# A helical minibinder against ribonuclease VapC

A single tyrosine stands among the phenylalanines, isoleucines and charged side chains of the binding site studied here. The target is ribonuclease VapC from the Microgenomates group, possibly one domain of the full protein, and the binder is a 63-residue helical miniprotein.

Target sequence: MKTYLIDTDVFIDFFKKRNQAVQLIEHLSTLGDFFVSVITVAELRSGWTGKEGVIYLPKLYDIAQVIPVTKEIAESAGEYRQRYAQQGKRLPTIDLLIAATAILRSCSLVTRNIKHYPMPELDLYREIY

Starting binder: MASRSELRSSRSFRRERRRAIIKAIRLVAELSDGNISFEEAFERISGNPDAMRVFLEILEAEQ

Modelled complex:
Amino acid sequence: MKTYLIDTDVFIDFFKKRNQAVQLIEHLSTLGDFFVSVITVAELRSGWTGKEGVIYLPKLYDIAQVIPVTKEIAESAGEYRQRYAQQGKRLPTIDLLIAATAILRSCSLVTRNIKHYPMPELDLYREIY
Amino acid sequence: MASRSELRSSRSFRRERRRAIIKAIRLVAELSDGNISFEEAFERISGNPDAMRVFLEILEAEQ
Repeated sequence: MKTYLIDTDVFIDFFKKRNQAVQLIEHLSTLGDFFVSVITVAELRSGWTGKEGVIYLPKLYDIAQVIPVTKEIAESAGEYRQRYAQQGKRLPTIDLLIAATAILRSCSLVTRNIKHYPMPELDLYREIY
Repeated sequence: MASRSELRSSRSFRRERRRAIIKAIRLVAELSDGNISFEEAFERISGNPDAMRVFLEILEAEQ
């Protein structure tokens, strides 16, 4: 059974009822379980009014299990930041925390922002919209 | 078969709740795209109380 870490951009599109994101989430739901980073929870909440948060947060929590940023995840993200800085690449720290979460939890990362994820250790879901 | 309390906490029950939410959001999307009428959406979801509740909550939130 597969496990998927669903990134912020895909959940934004899904809760905005964008057809391709809804079709993707429905398809993945037949294949395995969903996870969401606590970072993504914060990002989604920031785009919702209080009324929307009351309605959508419980639904998010029914859809996906929340993963906290552990010290192991933070350390791994820092190591990736150093590795890619040595190559002249300054990747955003938030994206590195998401990547580290997916790698350490053996999740396939579902995101539209693939250019921010050059690390070969990361399993990127390839059939994104 | 587990007790009624165990059914509520079972992995099957959690996946059923996820399925209801996804179905509701899909129907809202089809309605917004003009692919179905409100009457058609309502008919397709009327046999699923959990999905119906989610569908109506989402429509109300978007007013």

All structures and binding outcomes here are computed predictions, with no affinity measurement behind them. Each round makes substitutions in the incumbent, the best design up to that point. Residues belong to the binder unless labelled as the target's.

At the start, helix 1 runs from target D33 past target I63 and F14 to the loop carrying target K17. Helix 3 lies against target I55, Y56 and K59.

## Helix 1 and its neighbours on helix 3

In round 1, predicted binding to the target, given R18K/I22K/E57W/I58V, drops sharply. The variant has no reliable placement, so only the original contacts can be read. R18 hydrogen-bonds to the backbone of target S29 and G32, I22 rests on target I25 and E26, E57 pairs with target K59, and I58 touches target Y56. Disturbing any of these could contribute.

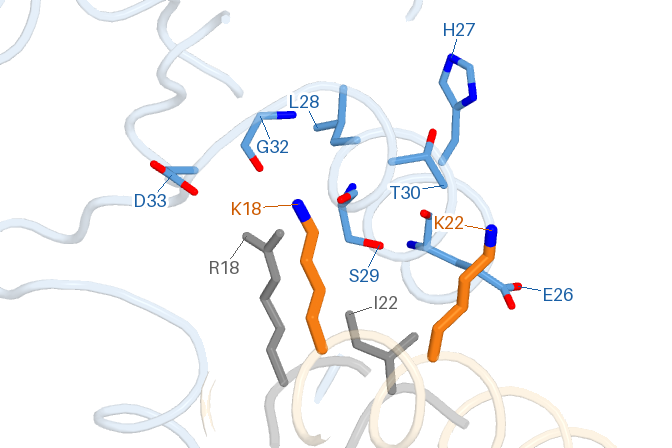
R18K and I22K laid onto the earlier design's pose near target E26, S29 and G32, with old side chains gray, new ones orange and target residues blue. The close-ups each come from a single predicted structure, whose polar contacts are dashed; only those that persist from model to model count as bonds in the text.

In the presence of R15H/R17I, in round 2, modelled binding appears greatly diminished. In the incumbent these helix 1 arginines form salt bridges with target D33 and D62, respectively. Neither replacement carries a full positive charge, which may matter, although the variant's position is too uncertain to show it.

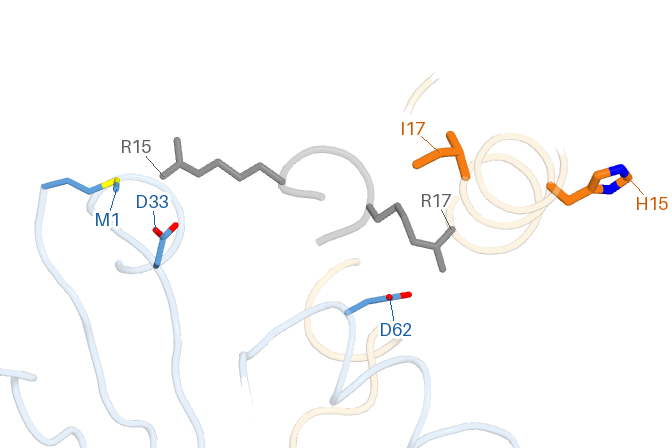
R15H and R17I laid onto the earlier design's pose, with target M1, D33 and D62.

Round 3, R15A/R18E/I21V/I58V, leaves the predicted hold on the target far looser than the incumbent's. E18 still lies against target F34 and I63, but a carboxylate cannot replace arginine as a hydrogen-bond donor. A15 loses the salt bridge, V21 no longer reaches target D62, and V58 only grazes the surface. A new hydrogen bond from R14 to the backbone of target A64 evidently does not compensate.

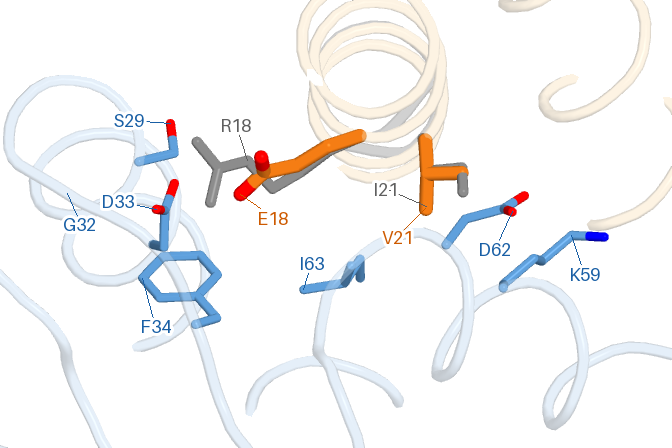
R18E and I21V with target S29, G32, F34, K59, D62 and I63.

With R18W/I21Y in round 4, computed binding falls steeply, and no dependable arrangement emerges. I21 normally fits against target K59, D62 and I63, beside R18. Aromatic rings at both positions may be too bulky for this stretch.

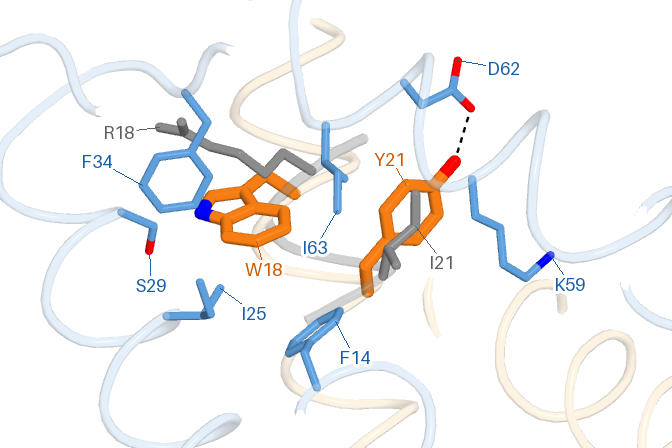
R18W and I21Y with target F14, S29, F34, K59, D62 and I63.

Under R18E/I58H, in round 5, predicted binding appears much diminished, again without a trustworthy pose. Glutamate brings negative charge to where R18 meets the target backbone, and histidine puts a polar ring where I58 meets target Y56. Either could be unfavorable.

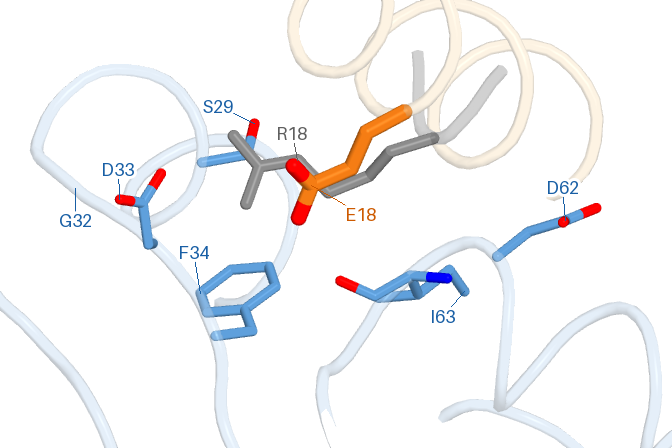
R18E with target S29, G32, D33, F34 and I63.

Round 6 introduces R17H/I21L/R26Q/E60T and leaves the modelled hold far looser. The substitutions remove the arginines that pair with target D62 and E26, reshape the side chain against target I63, and shorten one that skims target K51. The resulting complex is too uncertain to separate these effects.

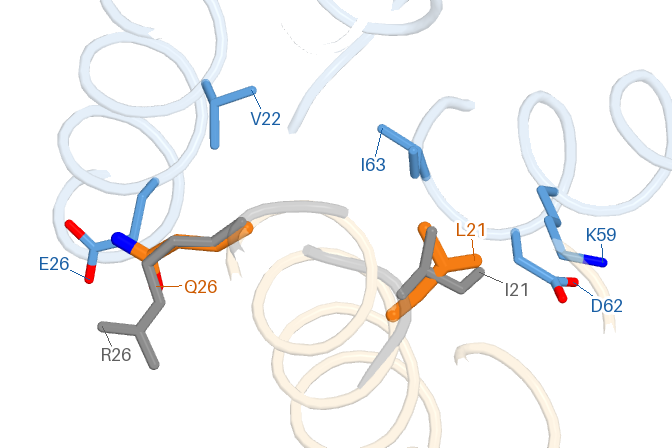
I21L and R26Q with target V22, E26, K59, D62 and I63.

## Around the target phenylalanines and K17

In round 7, predicted binding with R11Y/I25V/A29M/E57Y drops heavily, and the binder finds no settled position. Valine offers less surface where I25 meets target F14 and F15, methionine adds bulk beside target K17, and tyrosine cannot keep the salt bridge from E57 to target K59. R11 has only a glancing contact to lose, with target M1.

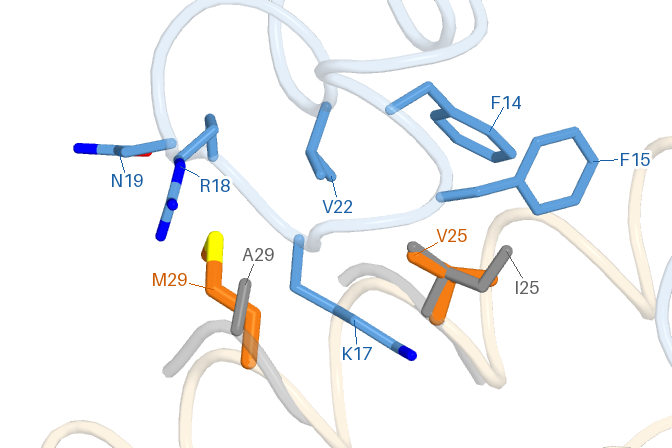
I25V and A29M with target F14, F15, K17 and V22.

In the presence of I25F/A29S, in round 8, predicted binding appears enhanced, and this variant becomes the incumbent. F25 retains target F14 and F15 and extends to target K17 and Y56, suggesting that a ring fills this aromatic patch better than isoleucine. S29 keeps alanine's contact with target K17 and adds a hydrogen bond to its backbone. On helix 3, E60 now pairs with target K51 and touches target I55. The two substitutions are not tested separately here.

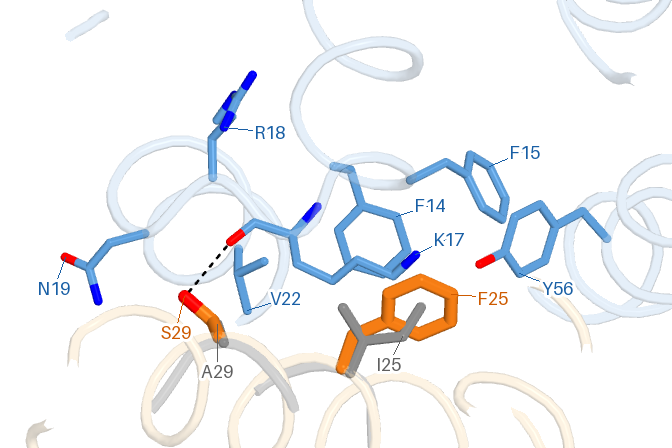
I25F and A29S with target F14, F15, K17 and Y56.

Round 9, I22F/V54E, leaves the computed hold much looser than the new incumbent's. Locally both look productive: F22 adds contacts with target F14, S29, F34 and I63, and E54 forms a salt bridge with target K59. However, R18 loses its hydrogen bond to target G32 and its contact with target F34, while R26 leaves target V22. The new ring may be competing with R18 for space.

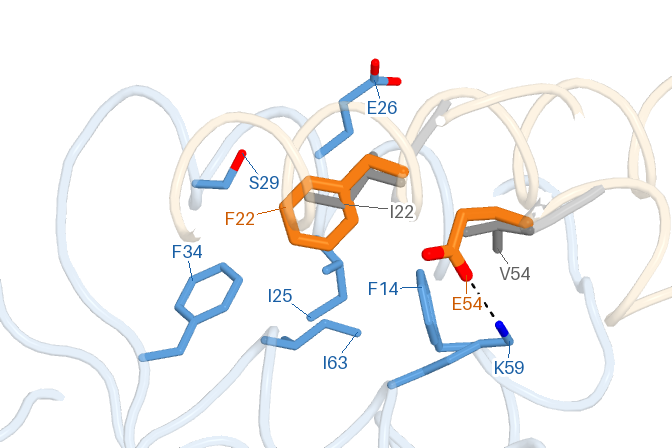
I22F and V54E with target F14, I25, S29, F34, K59 and I63.

## Helices 2 and 3

In round 10, modelled binding rises with F42K/I45A/V54A/E62D, and all four substitutions are carried forward. At the end of helix 3, the shorter D62 keeps the salt bridge to target K17 and gains a hydrogen bond to target Y56. A54 largely withdraws from target K59, which I58 now contacts. Positions 42 and 45, on helix 2, make no steady target contact before or after. The added hydrogen bond is a plausible contributor, but its share is not isolated.

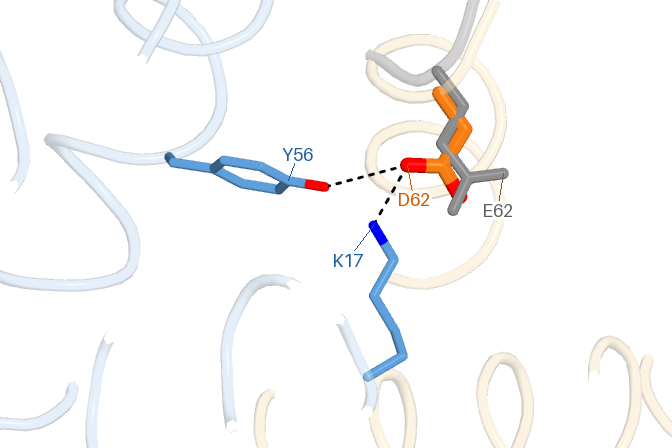
E62D with target K17 and Y56.

## Along target S29 to F34 and the helix 3 face

With R15K/R17N/R18A/S29P in round 11, predicted binding appears severely diminished. A18 gives up the arginine's hydrogen bonds and most of its packing, and N17 scarcely reaches target D62. Proline, a poor fit for most helical positions, loses the hydrogen bond to target K17. K15 keeps its salt bridge and takes over the backbone bonds to target S29 and G32, so those bonds alone seem insufficient.

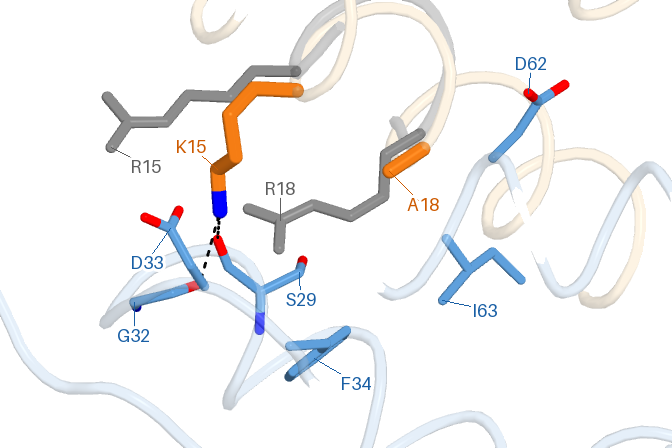
R18A and R15K with target S29, G32, D33, F34 and I63.

Round 12, R18N/R26E/I58L/E60Q, leaves the predicted hold looser. N18 touches target I63 and bonds to its backbone, but falls short of target S29, G32 and F34. The new glutamate at 26 faces target E26, turning attraction into likely repulsion. Q60 trades the salt bridge with target K51 for a backbone hydrogen bond, L58 loses target K17, and F25 shifts from target Y56 toward target V22.

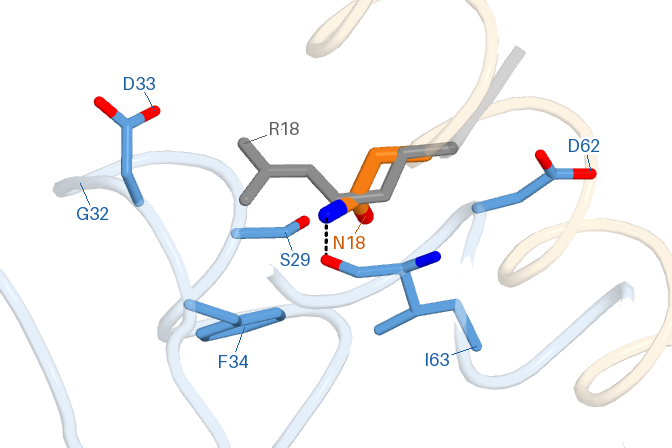
R18N with target S29, G32, F34 and I63.

In round 13, computed binding drops with R26Y/A61H. Y26 rests on target V22 but forfeits the salt bridge to target E26. On helix 3, A61 sits against target E52, I55 and Y56, whereas histidine loses the tyrosine. E60 also parts from target K51, and I21 from target D62. The larger ring may displace the helix, despite a new hydrogen bond from E30 to target N19.

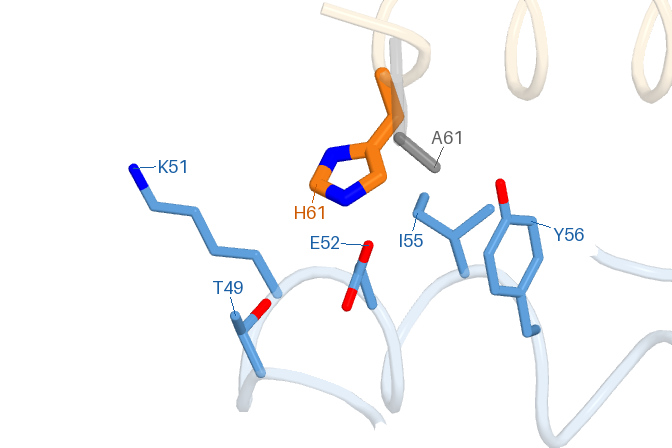
A61H with target K51, E52, I55 and Y56.

In the presence of R18K/E57I/E60A/A61S, in round 14, modelled binding appears greatly diminished. K18 bonds to target G32 but not target S29, so charge alone does not reproduce arginine's contacts. I57 and A60 lose the salt bridges to target K59 and K51. S61 hydrogen-bonds to target Y56 in place of alanine's broader packing, and I58 loses target K17 and K59.

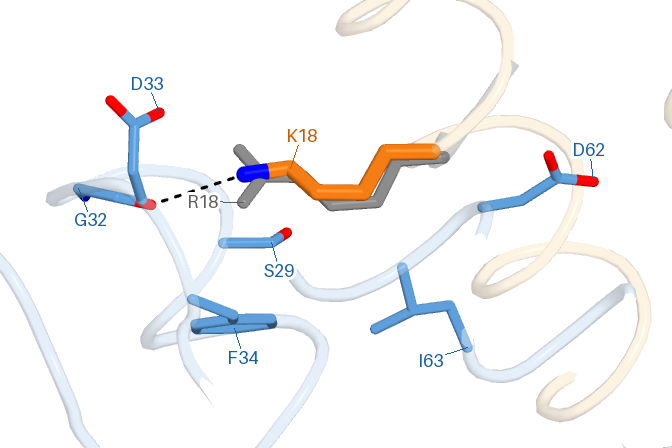
R18K with target S29, G32, F34 and I63.

## The rim of the interface

Round 15, R15Y/R17K/V28I/D33L, leaves the predicted hold about as it was, and the incumbent stays. On helix 1, Y15 replaces the salt bridge to target D33 with a hydrogen bond and packing, while K17 preserves the pairing with target D62. I28 keeps valine's contact with target K17, and L33 settles against target N19. Apart from I58 leaving target K17, partners are largely retained, which may explain the tolerance.

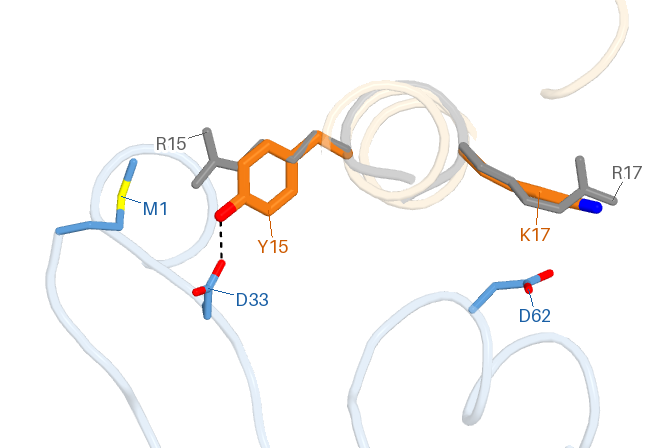
R15Y and R17K with target M1, D33 and D62.

In round 16, computed binding stays roughly level with N35E/A61V, and neither is adopted. Position 35, in a loop, has no steady target contact in either form. V61 meets target E52, I55 and Y56 just as alanine does, suggesting room for a slightly larger nonpolar group. I58 loses target K17 and E60 loses target I55, without evident cost.

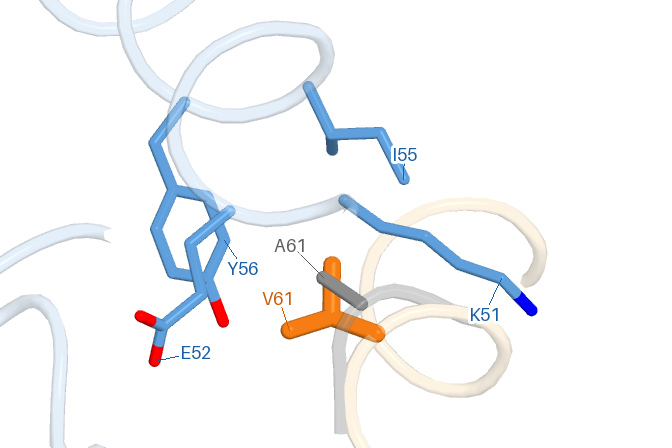
A61V with target K51, E52, I55 and Y56.

With R17L/S29A/E60A/A61V in round 17, predicted binding appears essentially unaffected, so the incumbent remains. L17 touches target D62 without a salt bridge, A60 keeps only a backbone hydrogen bond to target K51, and V61 packs as before. A29 loses the hydrogen bond to target K17, while D33 gains one to target N19. The lost polar contacts seem dispensable in this combination, which points tentatively to F25 as the main contributor in round 8.

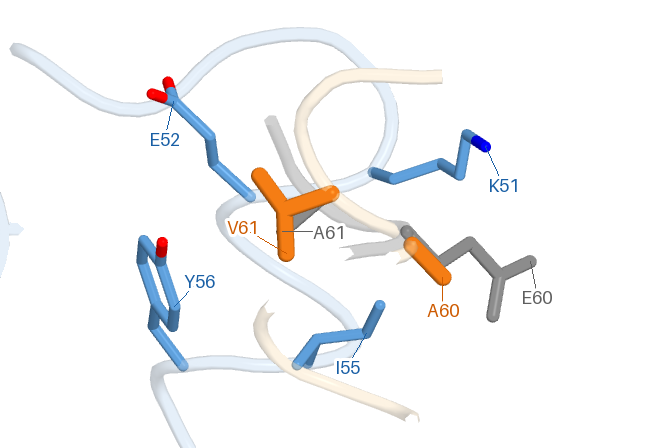
A61V and E60A with target K51, E52, I55 and Y56.

## What the target favors

The best design overall comes from round 10 and carries I25F/A29S/F42K/I45A/V54A/E62D. Its modelled interface is well defined, and it is predicted to bind far better than the start.

Final binder: MASRSELRSSRSFRRERRRAIIKAFRLVSELSDGNISFEEAKERASGNPDAMRAFLEILEADQ

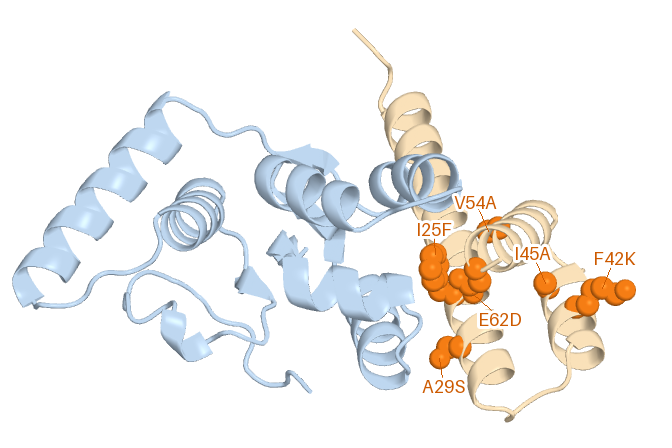
The whole final complex, with the target pale blue, the binder pale orange and side chains that differ from the start as orange spheres.

The predictions favor a helix 1 with an aromatic ring at 25, against target F14, F15, K17 and Y56, and arginine at 18, which combines backbone hydrogen bonds to target S29 and G32 with packing on target F34 and I63. Isoleucines suit positions 21 and 22, and arginine at 26 complements target E26. Every variant that replaces one of these residues at 18, 21, 22 or 26 is predicted to bind less well, though always alongside other substitutions.

On helix 3, the predictions favor acidic residues at 57 and 62, facing target K59 and K17, with aspartate at 62 also reaching target Y56. They also favor isoleucine at 58 and alanine or valine at 61. The rim is more permissive, accepting tyrosine at 15, lysine or leucine at 17, and alanine at 29 and 60 in the combinations tried.

The modelled results argue against bulky rings at 18, 21, 22 and 61, acids at 18 and 26, and methionine or proline at 29. They also caution against gaining local contacts at the expense of those that R18 already makes.